The target is an acetyltransferase family protein from Kurthia.

Target sequence: MIRLFQEKDRQSLQQLFLEVRTKHFFWEDGASFELQDFDLQTQDEIILVAEDEKGILQGFLAIYEPDQFIHHLFIANDAQGKGIGKQLIDEAVKRFGTPLTLKCVSKNTAALQFYLKNNFYTVEEVDANPPYHLMRLE

Starting nanobody, numbered sequentially rather than by an antibody scheme: QVQLQESGGGLVQAGGSLRLSCAVSGIIDIFRTRYWYRQAPGKQRELVAIITSRGTAFYADSAKGRFTISRDNTKNTVYLQMDNLKPEDTAVYYCNARRKKQQYWGQGTQVTVSS

Predicted starting complex, target first:
Amino acid sequence: MIRLFQEKDRQSLQQLFLEVRTKHFFWEDGASFELQDFDLQTQDEIILVAEDEKGILQGFLAIYEPDQFIHHLFIANDAQGKGIGKQLIDEAVKRFGTPLTLKCVSKNTAALQFYLKNNFYTVEEVDANPPYHLMRLE
Amino acid sequence: QVQLQESGGGLVQAGGSLRLSCAVSGIIDIFRTRYWYRQAPGKQRELVAIITSRGTAFYADSAKGRFTISRDNTKNTVYLQMDNLKPEDTAVYYCNARRKKQQYWGQGTQVTVSS
């Protein structure tokens, strides 16, 4: 089920955000990740939450609605491969419309393949630190 | 300086209606997303409704079908129409706006629903 974020979700999403980045973000120093990063990085964003039938949080999508910009799409480590990322994107399209844009770190090849499979395309490869693809869904 | 001011709270019988208003003053983009939250004594603050910059509304499950969020950009004001009120809706209601990774809160308006 996809629903709006509530404050009761905060601790679980803080943990999810930390754990997923720690396991998969090899291009960053994982020792610097903190639980409050979730709060700081989503302050002005609308958050959609995926939960299973037992109420266990499976992932979230954070969007900066004025720019139609998906800032975060994170799936819990034990919930990957179940189509939850696509469900979150589909719900974001339903609620906010298109176009939707995002930045995907170039080294995150699994995420790039996921976004391409879900009809995002690369608008521009940006030479930043770290380098990233600006991607768009029409 | 951004300032938010809620109004329209009060005491109402169960089944009744109230309309809350949130006026915003200061330097804030009138096209920003606006939020209504509530907090009952001893409980965490709970999201009630969102209205986007384009006027699209989203509701928490507790509010669906009973509450309506709307906005009047000419007055830089957001409203929460609350119908069929229940005692469990008793709370302080806060409006919220966000800009440049900061959140702005009003002082709140008390809604009390008697049985």
């Amino acid at each position: 089920m996809i629903r709006l974020f509530q404050e009761k979700d905060r601790q679980s999403l803080q943990q999810l955000f930390l754990e997923v980045r720690t396991k998969h973000f090899f291009w960053e120093d994982g020792a610097s990740f903190e639980l409050q990063d979730f709060d700081l990085q989503t302050q002005d964003e609308i958050i959609l939450v995926a939960e299973d039938e037992k109420g266990i949080l499976q992932g979230f999508l954070a969007i900066y609605e004025p720019d139609q910009f998906i800032h975060h799409l994170f799936i819990a480590n034990d919930a990957q491969g179940k189509g939850i990322g696509k469900q979150l994107i589909d719900e974001a399209v339903k609620r906010f419309g298109t176009p939707l844009t995002l930045k995907c770190v170039s080294k995150n090849t699994a995420a790039l393949q996921f976004y391409l499979k879900n009809n995002f395309y690369t608008v521009e490869e940006v030479d930043a630190n770290p380098p990233y693809h600006l991607m768009r869904l029409e | 300086q951004v300032q938010l001011q809620e109004s329209g709270g009060g005491l109402v019988q169960a089944g009744g209606s109230l309309r809350l208003s949130c006026a915003v003053s200061g330097i804030i983009d009138i096209f920003r997303t606006r939020y209504w939250y509530r907090q009952a004594p001893g409980k965490q603050r709970e999201l009630v409704a969102i209205i986007t910059s384009r006027g699209t509304a989203f509701y928490a499950d507790s509010a669906k079908g009973r509450f309506t969020i709307s906005r009047d950009n000419t007055k830089n004001t957001v409203y929460l129409q609350m119908d069929n009120l229940k005692p469990e809706d008793t709370a302080v209601y806060y409006c919220n706006a966000r800009r440049k990774k900061q959140q702005y809160w009003g002082q709140g308006t008390q809604v009390t629903v008697s049985s």

All structures and effects described here are computational predictions, and none has been confirmed by experiment.

The first candidate carries R98K/K101N in the nanobody's CDR3. The starting design, which is the running best, cannot be placed reliably on the target, so none of its residues has assignable contacts. Predicted binding strength for the R98K/K101N variant is lower than for the running best. Its placement is also uncertain, and the effect of exchanging one basic side chain cannot be separated from that of neutralising another. Neither mutation is kept.

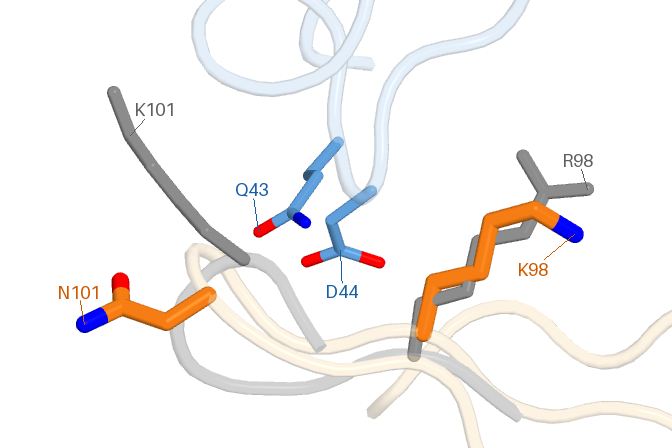
R98K/K101N is shown near target Q43 and D44, with the old binder laid onto the new pose, old side chains in gray, new ones in orange and target residues in blue. Throughout, dashed lines are the polar contacts of just the one model drawn; the discussion ignores those that don't recur across predictions.

The next candidate, F58Y/Q102H, adds a hydroxyl to an aromatic ring in CDR2 and replaces a CDR3 amide with an imidazole. After F58Y/Q102H, the computed affinity for the target is lower. No dependable binding mode emerges to show which mutation is responsible, and the starting design is retained.

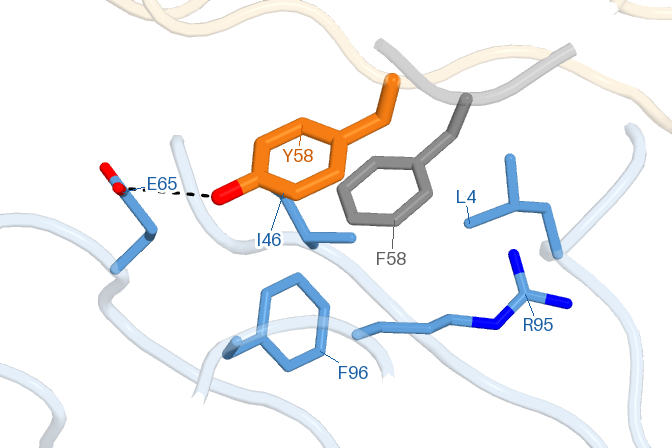
Binder mutation F58Y is shown with target L4, I46, E65, R95 and F96.

S53H/Q102H combines the same CDR3 mutation with the replacement of a small CDR2 serine by histidine. In this variant, modelled recognition of the target is poorer than in the running best, and the complex remains ill defined. Q102H has now appeared in two discarded candidates, but never alone, so it cannot be singled out as the cause.

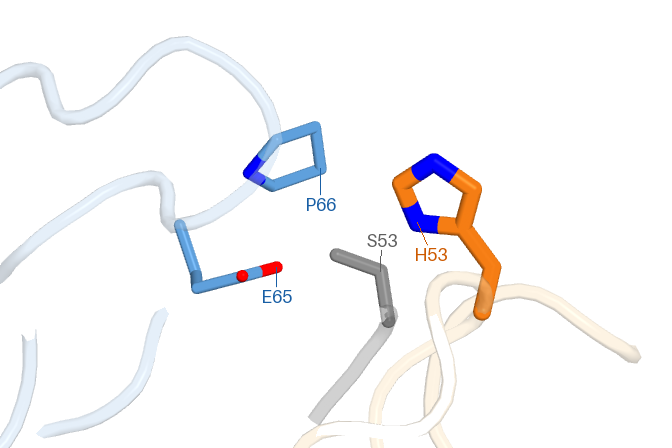
Binder mutation S53H is shown with target E65 and P66.

F58Y is then made by itself, still with no known partners for the original phenylalanine. Following F58Y, the nanobody is expected to bind the target more weakly, and the mutation is dropped. Although the tyrosine cannot be located with confidence, it differs only by a hydroxyl, which suggests that added polarity or length is unwelcome at binder position 58.

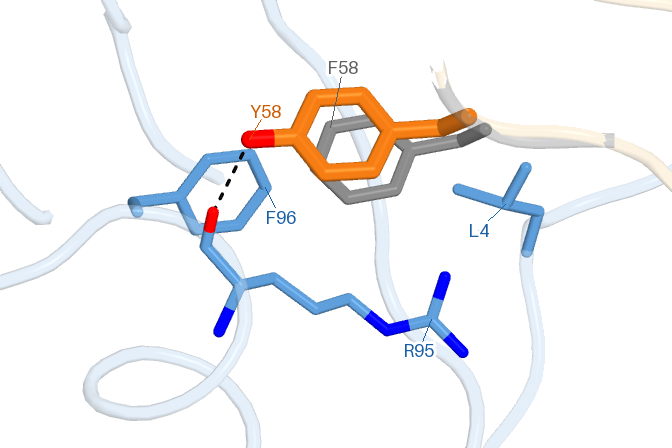
Binder mutation F58Y is shown with target L4, R95 and F96.

R54T exchanges a long, positively charged CDR2 side chain for a short, neutral one. Computed binding strength for the R54T variant seems lower than for the running best, so the arginine stays. Its charge or reach may be useful, although neither complex is defined well enough to identify a partner.

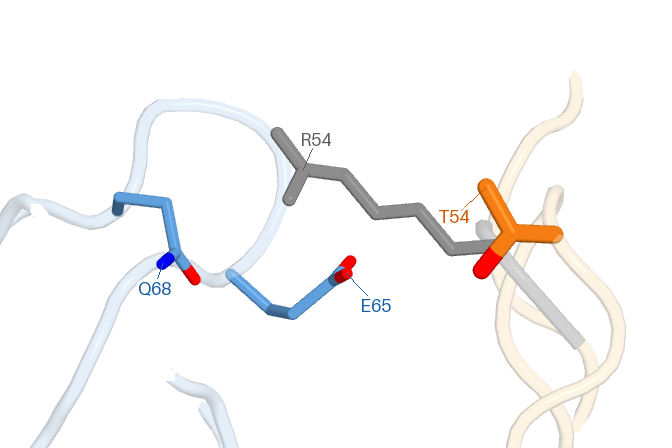
Binder mutation R54T is shown with target E65 and Q68.

In CDR1, R32Y replaces another arginine, this time with an uncharged aromatic residue. After R32Y, the predicted affinity is lower. The nanobody still has no settled position on the target, leaving the loss without a structural explanation, and the running best is unchanged.

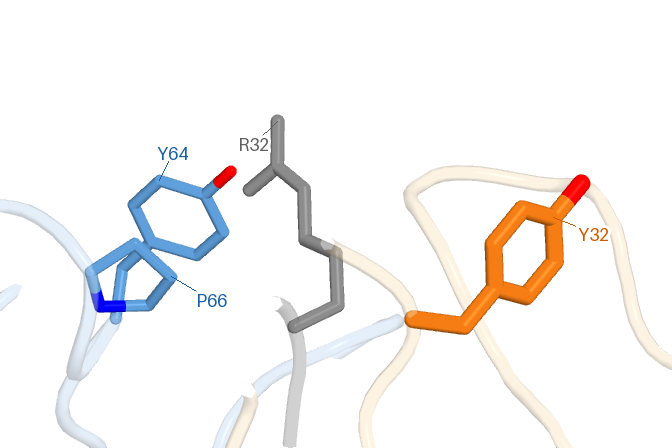
Binder mutation R32Y is shown with target Y64 and P66.

I50V/F58Y shortens a CDR2 isoleucine by one carbon and revisits the tyrosine at position 58. In the I50V/F58Y variant, recognition of the target is predicted to be poorer than in the running best, again without a reliable geometry. The pair is discarded, but since F58Y is unfavorable alone, the result says little about valine.

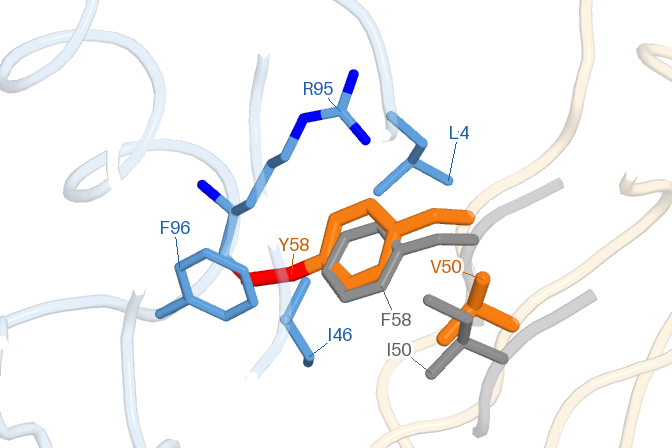
Binder mutations I50V/F58Y are shown with target L4, I46, R95 and F96.

Y59S removes an aromatic ring from CDR2 while keeping a hydroxyl; the partners of the original tyrosine, if any, are unknown. Following Y59S, the nanobody is predicted to bind more strongly, and this candidate becomes the running best. The complex is now defined well enough to interpret, yet binder S59 only grazes target L4. So slight a contact hardly explains the gain. One possibility is that removing the bulky ring allows neighbouring binder residues to settle against the target.

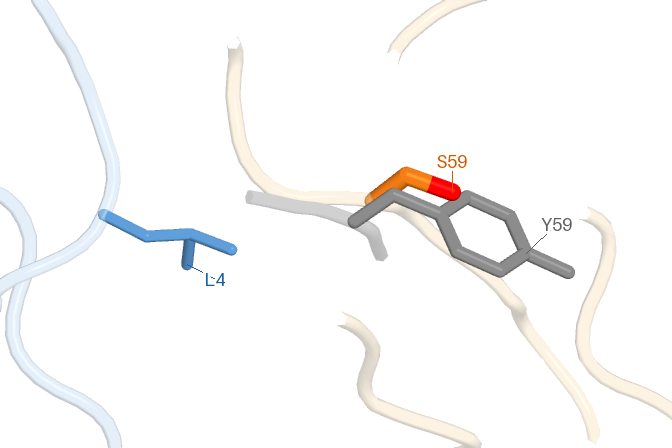
Binder mutation Y59S is shown with target L4.

On this background, T56R lengthens a CDR2 residue that makes only marginal contact with target R95. After T56R, the modelled affinity is higher, and the mutation joins Y59S in the running best. Binder R56 lies against target F96, and hydrogen bonds to target E65 appear from binder T52 and the backbone of binder R54. The long arginine probably reaches an aromatic surface that threonine cannot, and this may steady the rest of the loop beside the glutamate.

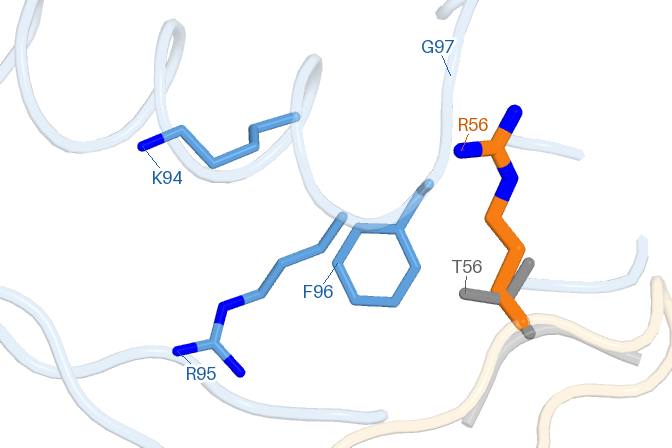
Binder mutation T56R is shown with target K94, R95, F96 and G97.

R54Y alters a residue that now rests against target E65 and Q68, engaging E65 through both a salt bridge and a backbone hydrogen bond. Predicted binding strength for the R54Y variant is far lower than for the running best, and the mutation is rejected. The nanobody can no longer be positioned reliably. Tyrosine, like the threonine tried earlier, cannot form a salt bridge, so both results are consistent with a need for a long, positive side chain beside target E65.

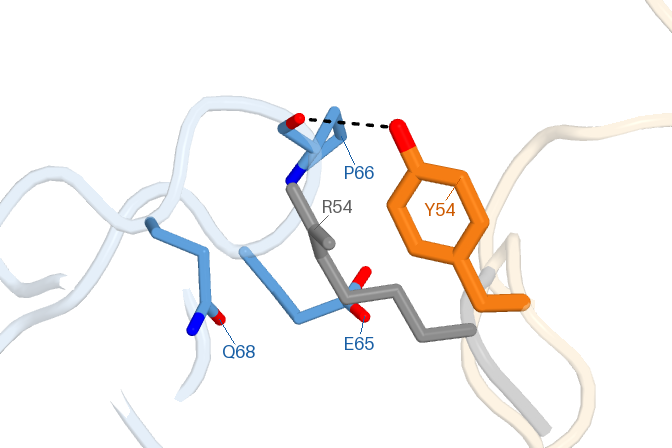
Binder mutation R54Y is shown with target E65, P66 and Q68.

F58K substitutes lysine for the phenylalanine that lies against R95 and F96 on a target helix. After F58K, the computed affinity is much lower, and phenylalanine is retained. The defined binding mode is again lost. A likely reason is that lysine brings a positive charge close to target R95 while withdrawing nonpolar surface from target F96. Together with F58Y, this points to a preference for a hydrophobic residue here.

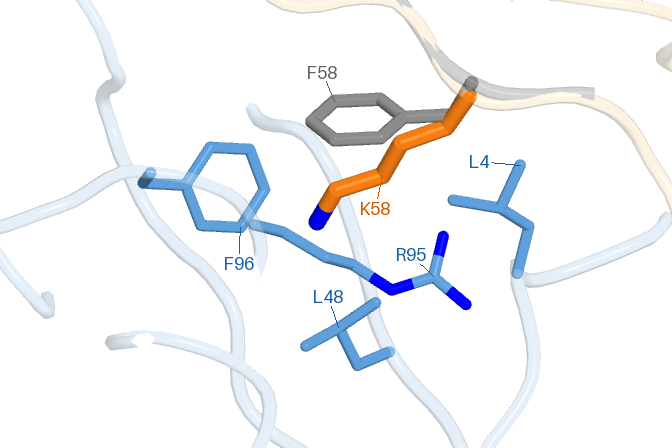
The F58K variant is laid onto the earlier design's pose, with target L4, L48, R95 and F96 drawn.

Y35L/R56K changes a CDR1 tyrosine that brushes target I46, along with the arginine that rests on target F96. In this variant, predicted recognition is poorer than in the running best, and neither mutation is kept. Binder L35 has no persistent contact and K56 only skims target R95, although binder R98 now meets target D44 and hydrogen bonds to the backbone of target E45. Lysine lacks the flat guanidinium group that suits an aromatic neighbour, which could explain the loss, but Y35L may also contribute.

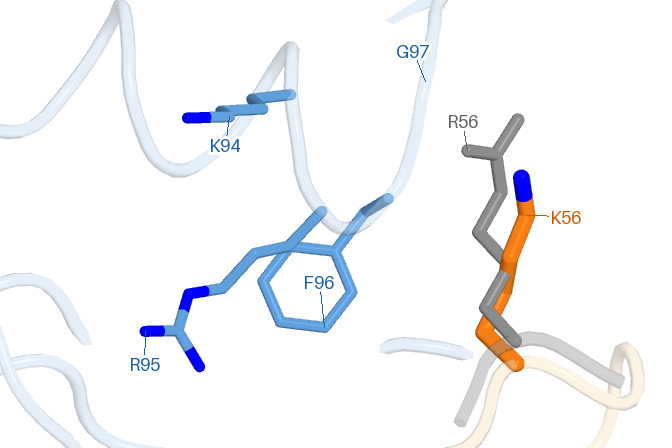
Binder mutation R56K is shown with target K94, R95, F96 and G97.

F58I/R98N replaces the phenylalanine in contact with target R95 and F96, and a CDR3 arginine that lightly touches target Q43, D44 and E45. Following F58I/R98N, the nanobody is expected to bind about as strongly as before, so the running best stands. Binder I58 keeps the phenylalanine's partners and adds target L4, while N98 retains only a faint contact with target D44. An aromatic ring thus appears dispensable at position 58, though opposing effects of the two mutations could be cancelling.

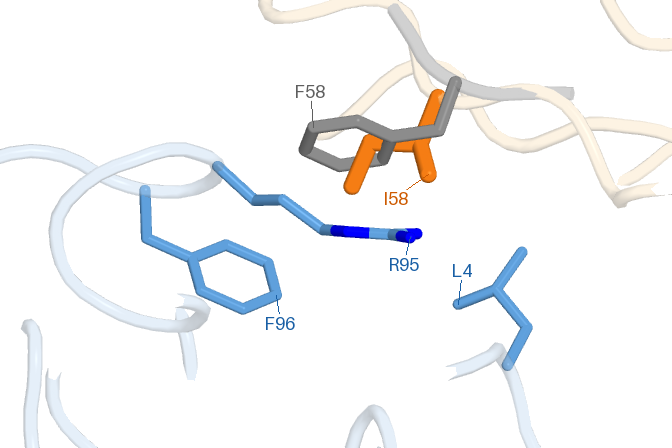
Binder mutation F58I is shown with target L4, R95 and F96.

S59D introduces a negative charge in place of the serine that grazes target L4. Modelled binding strength for the S59D variant seems level with the running best, and serine is kept. The aspartate makes the same glancing contact. Binder position 59 probably lies at the rim of the interface, where either small residue can be accommodated.

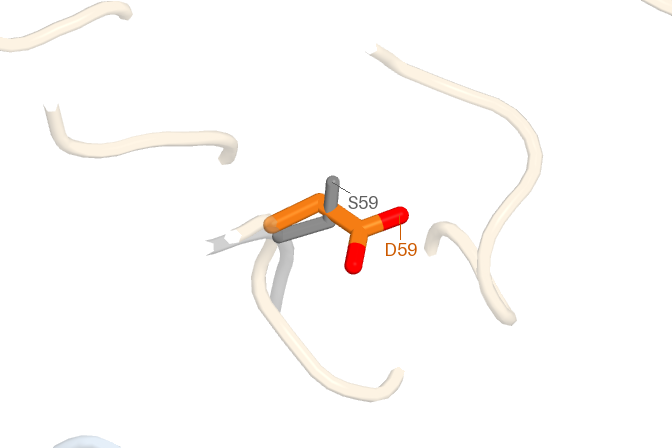
Binder mutation S59D is shown, with no target residue near enough to be drawn.

I50Q/K100H alters the CDR2 isoleucine seated against target L4 and I46, and a CDR3 lysine at the margin of target D44. After I50Q/K100H, the predicted affinity is far lower, and the candidate is discarded. Its placement is too uncertain for new contacts to be assigned. Putting a polar amide against two aliphatic side chains on the target's strands is a plausible cause, but no candidate separates this from the effect of K100H.

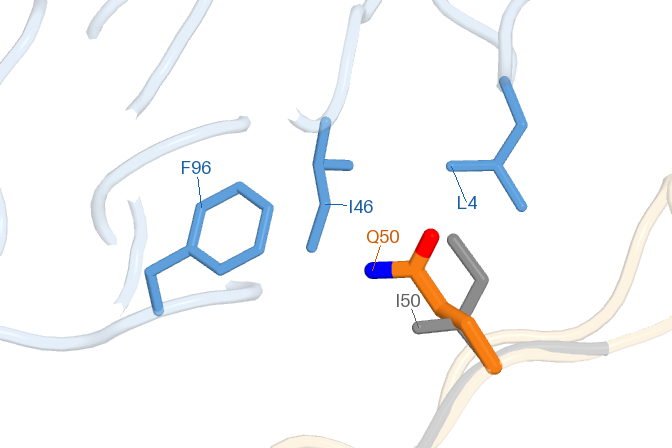
Binder mutation I50Q is shown with target L4, I46 and F96, the variant being laid onto the earlier design's pose.

F58L/K101G puts leucine in place of the phenylalanine beside target R95 and F96. It also removes the side chain of a CDR3 lysine that leans on target Q43 and hydrogen bonds through its backbone to target D44. In the F58L/K101G variant, computed recognition is greatly improved over the running best, and both mutations are carried forward. Binder L58 contacts target L4 as well as R95 and F96. Binder G101 gives up the contact with target Q43 but keeps the bond to D44, which now also bonds to the backbone of binder K100. Leucine may fit between the target's strand and helix better than a flat ring, while glycine may free CDR3 to turn its backbone toward the aspartate. Neither can be credited alone, and isoleucine also reaches target L4 in a candidate with no net gain.

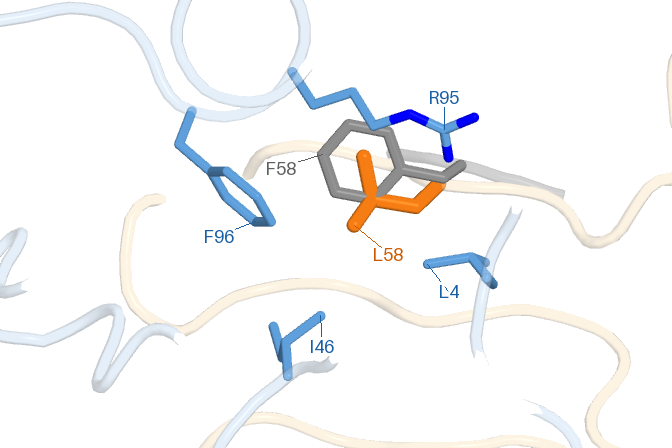
Binder mutation F58L is shown with target L4, I46, R95 and F96.

T33A trims a CDR1 threonine that is only just in contact with target E65. Following T33A, the nanobody is predicted to bind about as strongly as before, and the mutation is not adopted. Binder A33 brushes target I46, binder R32 gains a hydrogen bond to target Y64, and binder T52 comes against target F96. These added contacts bring no evident benefit, and the threonine hydroxyl seems to matter little.

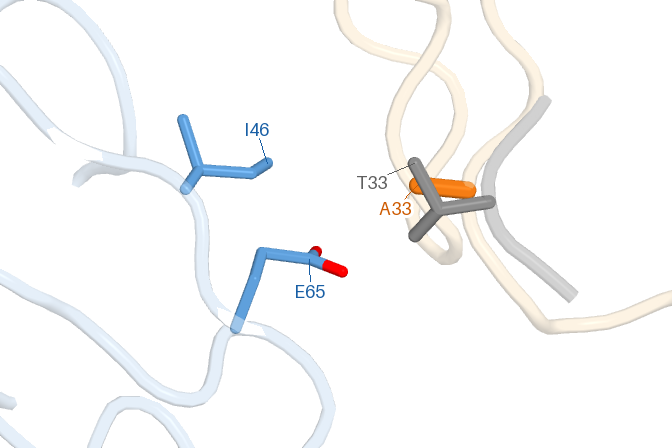
Binder mutation T33A is shown with target I46 and E65.

R99V/Q102T changes two CDR3 residues, an arginine that skims target D44 and a glutamine with no lasting target contact. Predicted binding strength for the R99V/Q102T variant is about level with the running best, which is retained. Valine touches target D44 just as lightly, and threonine likewise finds no stable partner, suggesting that both side chains are peripheral.

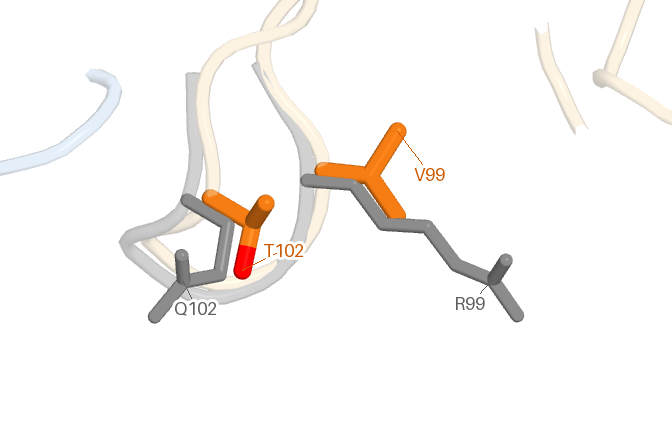
Binder mutations R99V/Q102T are shown, with no target residue near enough to be drawn.

The best design overall carries T56R/F58L/Y59S/K101G. It is predicted to bind far more strongly than the starting nanobody, and its interface is modelled with confidence.

Final sequence: QVQLQESGGGLVQAGGSLRLSCAVSGIIDIFRTRYWYRQAPGKQRELVAIITSRGRALSADSAKGRFTISRDNTKNTVYLQMDNLKPEDTAVYYCNARRKGQQYWGQGTQVTVSS

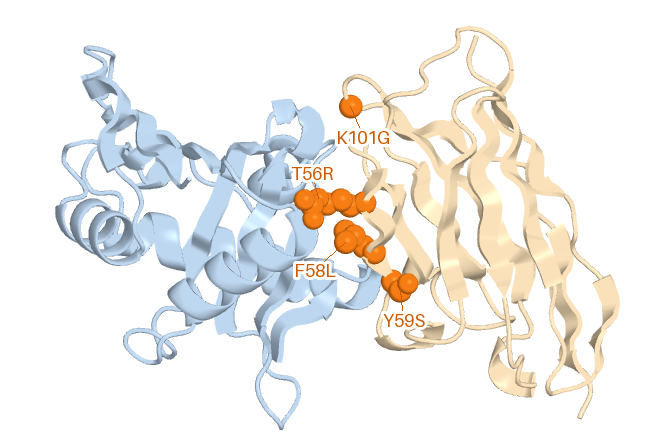
The whole final complex is shown with the target in pale blue, the binder in pale orange and the side chains of T56R/F58L/Y59S/K101G as orange spheres.

Taken together, the predictions favor a binder that covers the target surface formed by L4, I46, R95 and F96 with nonpolar side chains. Binder I50 lies against target L4 and I46, and binder L58 spans target L4, R95 and F96. The framework contributes L47, which contacts target L4 and hydrogen bonds through its backbone to target Q6. Leucine is the best supported choice at binder position 58, with the reservation that its advantage is seen only alongside K101G.

Around this patch, the predictions favor polar groups directed at the target's acidic residues. The small hydroxyl-bearing residues T52 and S53 of the binder hydrogen bond to target E65, as does the backbone of binder R54. Arginine is preferred at binder position 54, where in the final model it lies along target E65 and Q68 and bonds to the backbone of P66, and at position 56, where it rests on target F96 and bonds to that residue's backbone. CDR3 holds target D44 through contact with R98 and through the backbones of K100 and G101, an arrangement that needs no side chain at position 101. A small residue suits binder position 59, while positions 33, 99 and 102 tolerate the substitutions tried.

The changes to avoid, as far as the predictions go, are tyrosine or lysine at binder position 58, a return to tyrosine at 59, and the replacement of R54 with a neutral residue. R32Y is also unfavorable in the starting design, for no clear structural reason. Glutamine at position 50 and lysine at 56 are disfavored with less certainty, because each is tested only in combination with another mutation.